Engineer: What is the target, and where is the site?

Analyst: It is a DUF523 domain-containing protein from Paludibacter sp., possibly one domain of a longer chain. The site is mostly loops, with some strand and a little helix. All structures and binding outcomes here are computed, not measured.

Engineer: The target sequence is: MKLCSSCLLGLVCRYNGESVPHEKVLRLAEEEVLIPVCPEQMGGLPTPRPAVELKNGRAITSDGEDITANFEAGARQVLEIARLYGIATVILKQRSPSCGCGQVYDGNFSGSVVPGNGITAQLLLDNGIKVLTEEDL

The starting nanobody is: QVQLQESGGGLVQAGGSLRLSCAGSGRTDSIDNMAWFRQAPGKEREFVSSISIGTGNTVYRDSVKGRFTIARDNAANAVYLQMNSLKPEDTAVYYCAALDYDRDKQYWGQGTQVTVSS

In silico complex, binder last:
């Protein structure tokens, strides 16, 4: 049993009101239970919502608003779910400002990618949970 | 596929202006953001400006704020960069880029040369 970014399972939860179902994730869901999570919605953010990139450790909207508190609240909820079900491994959406592992966008909303972790991914790593992305499958 | 073609580059004296255009063709309906980058000889490609297609929100590199303006013309499937008060350090090849966040794809044009003489 693993947690999984809900958009990879086809749930309509991304900032733009869409999903990004991933073929390998969907096949894995046929073999084991994948619990869908969306840290941004769990942090109280609506769908749709402004795009967000990380800048200097802060979650900044394309309008310049700092919504890091929402991202941190959602990350804590994901960690609590992981603890509740004894989750050792999660599958998170790569390059997401919440979920990216090893890669995030650079805060300029331009498509440039830099090393780094999303706020949820970093919290889970700090708590001994293995983080995979759809690109690791 | 998305294809991008830049135009409007050239030679201009310091303090002058240029307007760059980037025409998009192909499957442009999935593009979330468009951006301008530039690369001077011997330097890394650097971000200049971006615009959200859905909201019109813009981001600028600090060094061009107040001098450059990015805009989109949805009817023309085009993005423009109005460059005012040009300086010699603005000399570079300017590239248009388009980003499809859902597909994690970034598309690039061929570039247009901007040269600012002192």
């Amino acid at each position: 049993m693993k947690l999984c970014s809900s958009c990879l399972l086809g749930l309509v939860c991304r900032y733009n009101g869409e999903s990004v179902p991933h073929e390998k994730v969907l096949r894995l869901a046929e073999e084991e239970v994948l619990i869908p999570v969306c840290p941004e919605q769990m942090g109280g953010l609506p769908t749709p919502r402004p795009a967000v990139e990380l800048k200097n450790g802060r979650a900044i909207t394309s309008d310049g608003e700092d919504i890091t508190a929402n991202f941190e609240a959602g990350a804590r909820q994901v960690l609590e779910i992981a603890r509740l079900y004894g989750i050792a491994t999660v599958i998170l959406k790569q390059r997401s400002p919440s979920c990216g592992c090893g890669q995030v966008y650079d805060g300029n909303f331009s498509g440039s990618v830099v090393p780094g972790n999303g706020i949820t991914a970093q919290l889970l790593l700090d708590n001994g949970i293995k983080v995979l992305t759809e690109e690791d499958l | 596929q998305v294809q991008l073609q830049e135009s409007g580059g050239g030679l201009v004296q310091a303090g002058g202006s240029l307007r760059l255009s980037c025409a998009g063709s192909g499957r442009t309906d999935s593009i979330d953001n468009m951006a301008w980058f530039r690369q001077a000889p011997g330097k890394e490609r650097e971000f200049v400006s971006s615009i959200s297609i859905g909201t019109g929100n813009t981001v600028y590199r600090d060094s061009v704020k107040g001098r450059f303006t990015i805009a989109r013309d949805n009817a023309a499937n085009a993005v423009y960069l109005q460059m005012n008060s040009l300086k010699p350090e603005d000399t570079a090849v300017y590239y248009c880029a388009a980003l499809d966040y859902d597909r994690d794809k970034q598309y690039w044009g061929q570039g247009t040369q901007v040269t600012v003489s002192s």

Numbering runs sequentially along each chain, with no antibody scheme. Each candidate is compared with the parent, the best design so far. What's the binding outcome of p.Tyr101Arg, in CDR3?

Analyst: A predicted reduction. Neither the starting design nor this candidate settles into a reliable pose, so contacts cannot explain it.

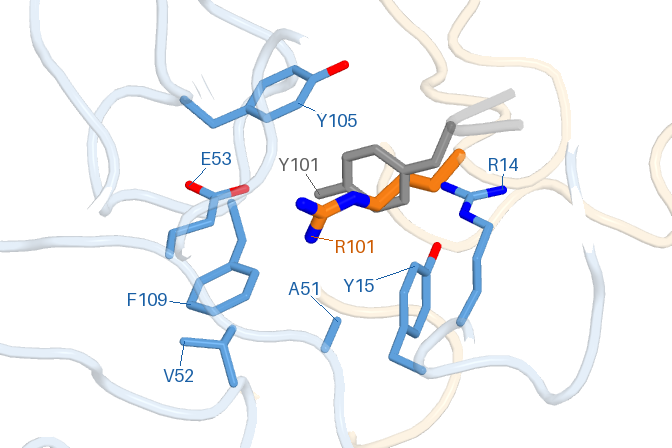
The p.Tyr101Arg substitution near target Tyr15, Glu53 and Tyr105, with the old side chain gray, the new one orange and target residues blue. The close-ups each come from a single predicted structure, whose polar contacts are dashed; the text goes by what most predictions agree on, which may be fewer bonds.

Engineer: True or false: p.Val59Ile, in CDR2, makes the nanobody a weaker binder.

Analyst: False; its predicted binding barely shifts. The slightly larger isoleucine is modelled against target Asn108 and Phe109, where the parent has no dependable placement. That brings no clear gain, so valine stays.

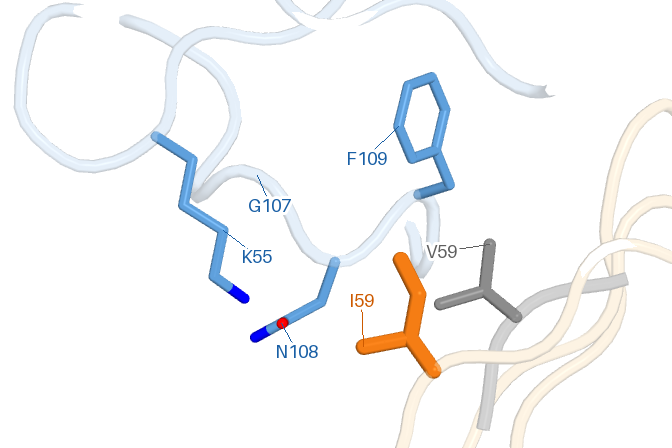
The p.Val59Ile substitution with target Lys55, Asn108 and Phe109.

Engineer: Does p.Tyr101His leave binding intact?

Analyst: No, it is predicted to impair binding. Histidine offers a smaller, more polar ring, but with both poses uncertain I cannot tie the loss to a contact.

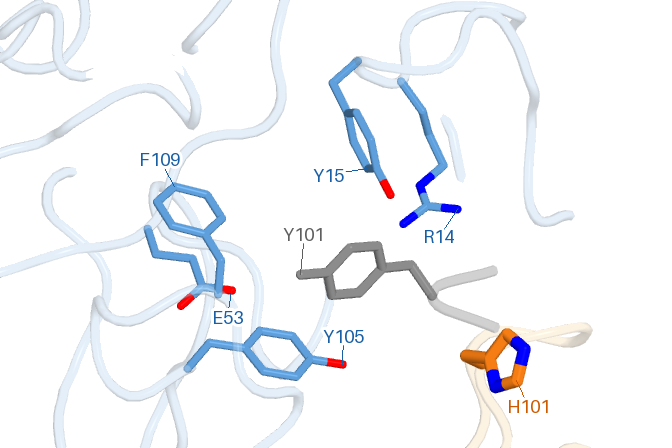
The p.Tyr101His substitution with target Tyr15, Glu53 and Tyr105.

Engineer: Is the CDR3 variant p.Leu99Phe better, worse, or the same as the parent?

Analyst: Far better in predicted binding, and it becomes the parent. Where the leucine design has no settled pose, Phe99 rests against target Tyr105 and Gly111. A flat ring suits an aromatic neighbour and the backbone that glycine leaves exposed, which probably helps seat the nanobody.

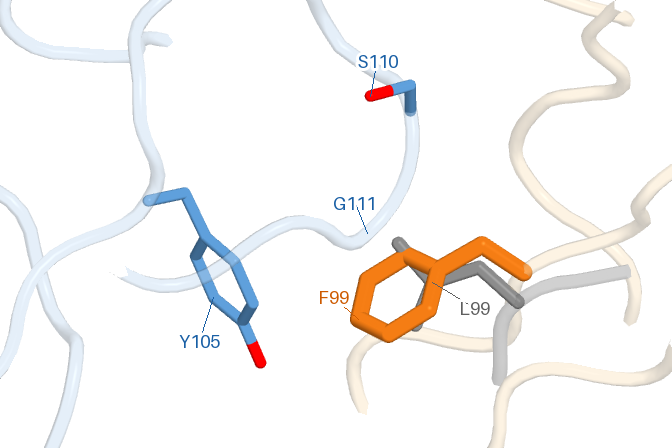
The p.Leu99Phe substitution with target Tyr105, Ser110 and Gly111.

Engineer: What's the outcome of p.Thr55Tyr, in CDR2?

Analyst: A large predicted reduction. The parent's threonine only grazes target Ser62, and with tyrosine no reliable pose emerges. A light contact need not mean spare room: the ring may be too big beside this target loop.

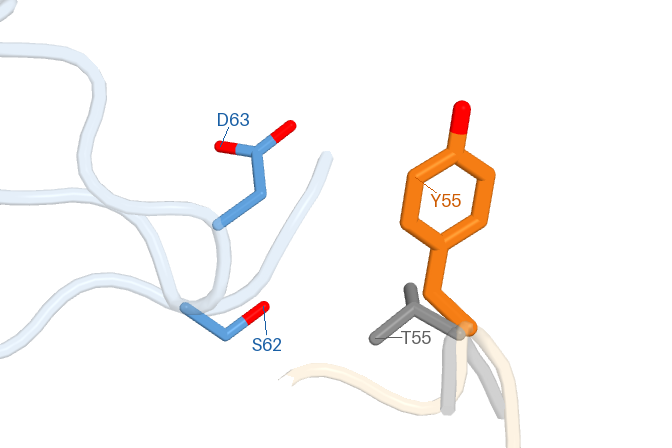
The p.Thr55Tyr variant laid onto the earlier design's pose, with target Ser62 and Asp63.

Engineer: True or false: p.Val59Arg weakens binding.

Analyst: True, it is predicted to become much weaker, with no convincing pose. The parent's valine brushes target Lys55, Asn108 and Phe109. Arginine would bring a long, positive side chain near that lysine. Since isoleucine is tolerated in the starting design, I infer a preference for compact, nonpolar residues.

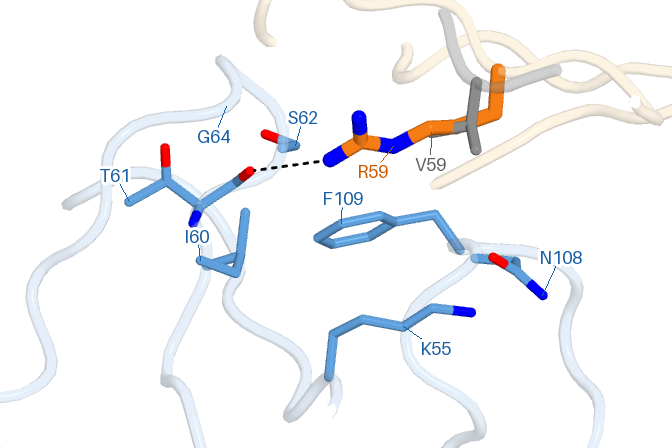
The p.Val59Arg substitution with target Lys55, Asn108 and Phe109.

Engineer: Does p.Ser52Ala + p.Asp104Asn, in CDR2 and CDR3, leave binding intact?

Analyst: No, predicted binding falls sharply and the pose becomes uncertain. The parent's Ser52 just reaches target Ser62. Its Asp104 lies against target Arg95, forms a salt bridge with it and hydrogen-bonds to target Tyr105, though the like-charged target Glu135 is close. Neutral asparagine would relieve that repulsion but give up the bridge. That is a plausible cause, but the serine's hydroxyl goes at the same time.

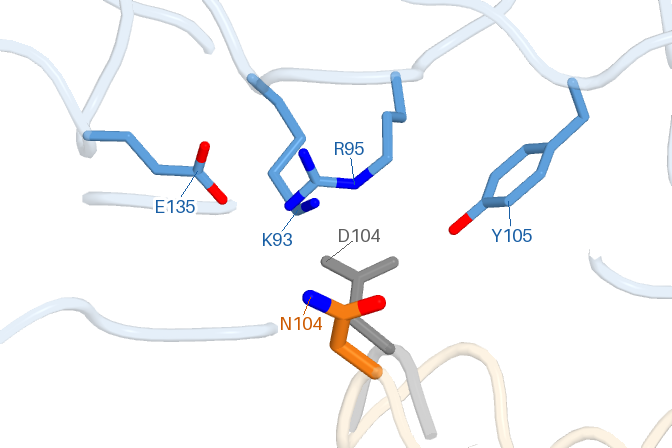
The p.Asp104Asn substitution laid onto the earlier design's pose, with target Arg95, Tyr105 and Glu135.

Engineer: Is p.Val59Ile + p.Tyr101Trp better, worse, or the same?

Analyst: Much worse, by prediction, and without a trustworthy pose. The parent's Tyr101 sits against target Tyr15, Ala51, Glu53 and Tyr105, and hydrogen-bonds to that glutamate. Tryptophan is bulkier and lacks the hydroxyl. It is the likelier culprit, given isoleucine's earlier neutral result, although that comes from a different parent.

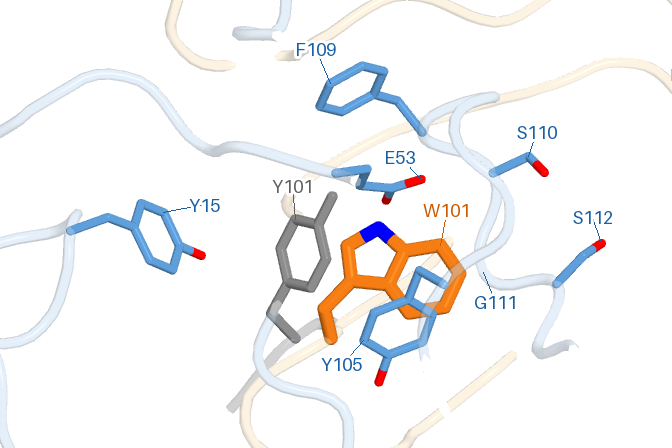
The p.Tyr101Trp substitution laid onto the earlier design's pose, with target Tyr15, Glu53 and Tyr105.

Engineer: What does p.Ser52Arg do to binding?

Analyst: It brings a large predicted reduction. The serine's faint contact with target Ser62 gives way to an unresolved pose. Arginine may not fit where such a short side chain sits, though that contact alone says little.

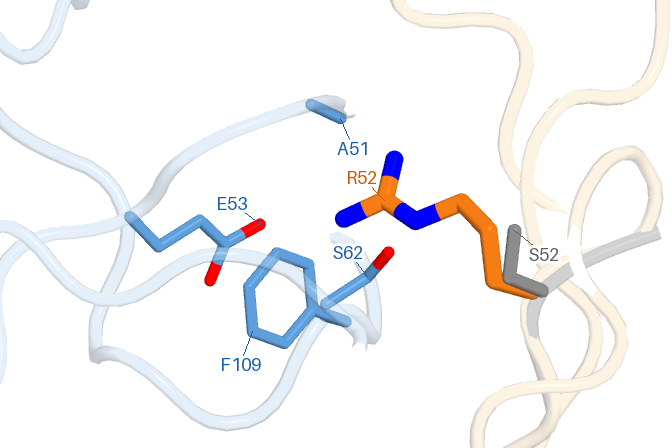
The p.Ser52Arg variant laid onto the earlier design's pose, with target Glu53, Ser62 and Phe109.

Engineer: True or false: p.Asn33Leu + p.Asp102Gln, in CDR1 and CDR3, makes a weaker binder.

Analyst: True, far weaker in the prediction, with no settled pose. The parent's Asn33 lies against target Phe109 and hydrogen-bonds to its backbone, which a leucine side chain cannot do. Its Asp102 forms a salt bridge with target Arg14 and a hydrogen bond with target Asn16, despite the nearby negative charge of target Glu18. Glutamine cannot keep that bridge. Either loss could matter.

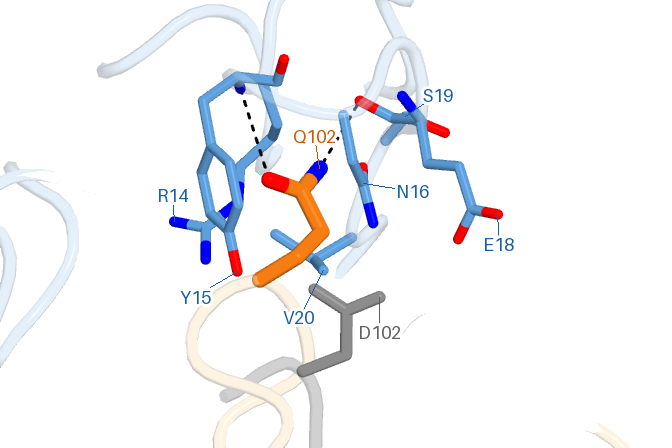
The p.Asp102Gln substitution with target Arg14, Asn16 and Glu18.

Engineer: Does binding survive p.Ser50Leu + p.Gln106His, in CDR2 and CDR3?

Analyst: No, it is predicted to suffer badly, and the placement becomes unreliable. The parent's Ser50 hydrogen-bonds to the backbone of target Asn108. Its Gln106 does the same with target Ser110 and touches target Gly111. Leucine has no hydroxyl and histidine is less flexible than glutamine, so either may spoil the fit to this loop.

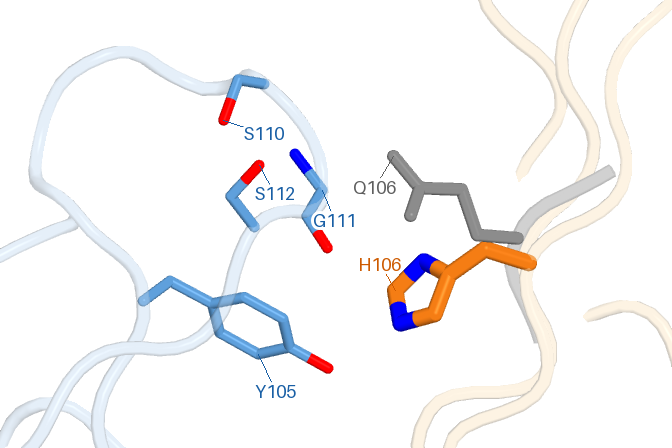
The p.Gln106His substitution with target Ser110, Gly111 and Ser112.

Engineer: Is p.Gln106Arg better, worse, or the same?

Analyst: Better in predicted binding, and it is carried forward alongside Phe99. Arginine keeps the backbone hydrogen bond to target Ser110 and the contact with Gly111, and adds a hydrogen bond to target Ser112. Its length and hydrogen-bond donors seem to let it reach further along the loop.

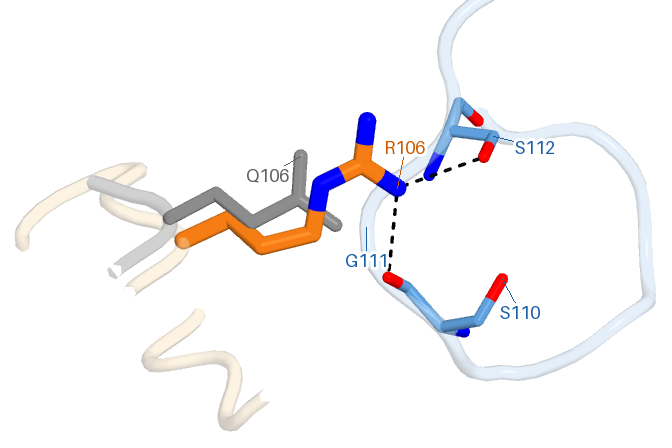
The p.Gln106Arg substitution with target Ser110, Gly111 and Ser112.

Engineer: What's the binding outcome of p.Ser50Asn + p.Tyr101Leu?

Analyst: A large predicted reduction, with no dependable pose. Leucine cannot reproduce the tyrosine's hydrogen bond to target Glu53. Asparagine remains polar, but may be too long to replace the serine's bond to the backbone of target Asn108. Their effects cannot be separated.

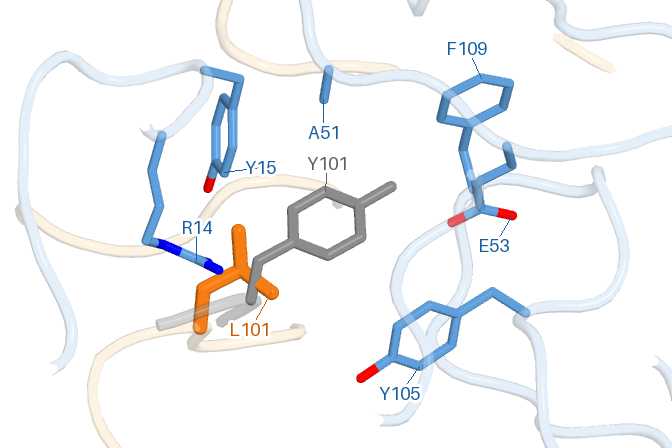
The p.Tyr101Leu substitution laid onto the earlier design's pose, with target Tyr15, Glu53 and Tyr105.

Engineer: True or false: p.Asn57Gly + p.Tyr101Arg, in CDR2 and CDR3, weakens binding.

Analyst: False, it is predicted to bind more strongly, and both substitutions join the parent. Arg101 keeps the tyrosine's contacts with target Tyr15, Ala51 and Glu53, loses the one with Tyr105, and replaces the hydrogen bond to Glu53 with a salt bridge. The nanobody's Asn57 lies against target Ser62 and Asp63 and bonds to the Ser62 backbone, whereas glycine only skims them. Meanwhile, the nanobody's Thr55 shifts its hydrogen bond from the backbone of Ser62 to the side chain.

The salt bridge is an appealing explanation, but p.Tyr101Arg alone is predicted to harm the starting design. Arginine may help only once other residues establish the pose, or glycine may supply the gain.

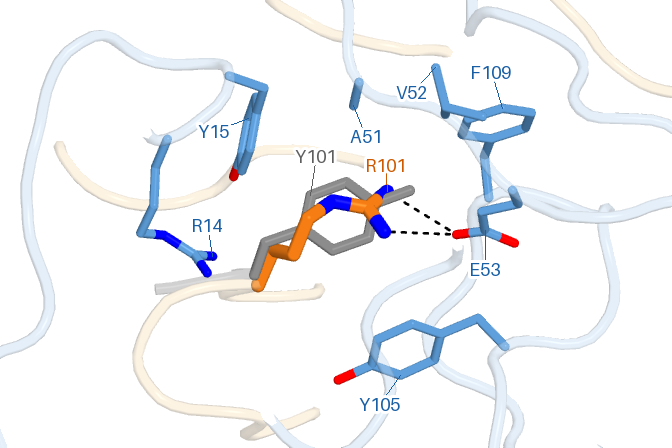
The p.Tyr101Arg substitution with target Tyr15, Ala51 and Glu53.

Engineer: Does p.Gly57Leu + p.Arg106Phe leave binding intact?

Analyst: No, predicted binding is heavily impaired and no clear pose remains. Phenylalanine cannot make the arginine's hydrogen bonds to target Ser110 and Ser112, and leucine adds bulk where glycine passes close to target Ser62 and Asp63. Both are plausible costs.

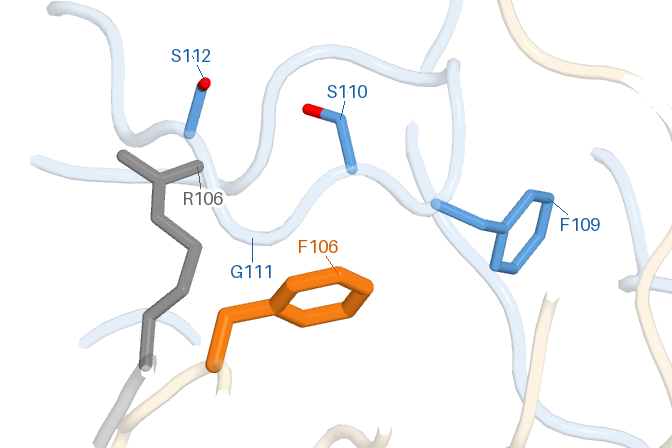
The p.Arg106Phe substitution with target Ser110, Gly111 and Ser112.

Engineer: Which design is best overall?

Analyst: The one carrying p.Asn57Gly + p.Leu99Phe + p.Tyr101Arg + p.Gln106Arg. It is predicted to bind far better than the start, with a confidently modelled interface.

Its sequence is: QVQLQESGGGLVQAGGSLRLSCAGSGRTDSIDNMAWFRQAPGKEREFVSSISIGTGGTVYRDSVKGRFTIARDNAANAVYLQMNSLKPEDTAVYYCAAFDRDRDKRYWGQGTQVTVSS

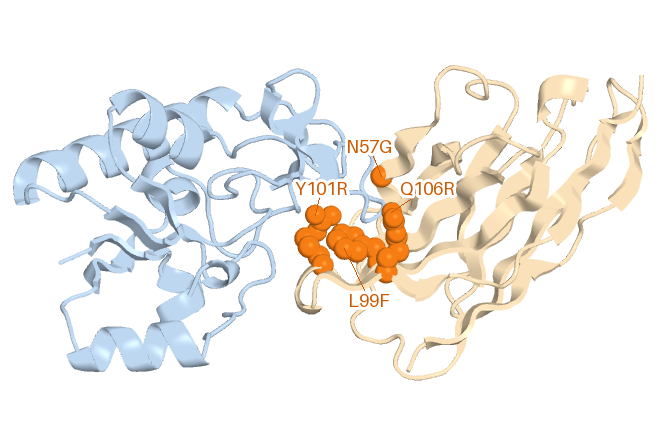
The whole final complex, with the target pale blue, the nanobody pale orange and side chains that differ from the start as orange spheres.

Engineer: What does this target want from a binder?

Analyst: The predictions favor a close fit to the target loop from Asn108 to Ser112. The nanobody presents an aromatic ring at 99, against target Tyr105, Ser110 and Gly111, and a long hydrogen-bond donor at 106. Its Asn33 and Ser50 bond to the loop's backbone, while its Ala35, Val59 and framework Phe37 and Phe47 supply packing.

Around that loop, they favor complementary charges: nanobody Asp102 facing target Arg14, Asp104 facing target Arg95 and, in the final context, Arg101 facing target Glu53. Nanobody Asp32 and Thr55 add hydrogen bonds to target Tyr15 and Ser62.

They argue against bulk at nanobody positions 52 and 55, and against arginine at 59. More tentatively, because the evidence comes from paired substitutions, they favor keeping 50 and 57 small, keeping both CDR3 aspartates charged, and avoiding nonpolar replacements for the hydrogen-bonding side chains at 33, 101 and 106.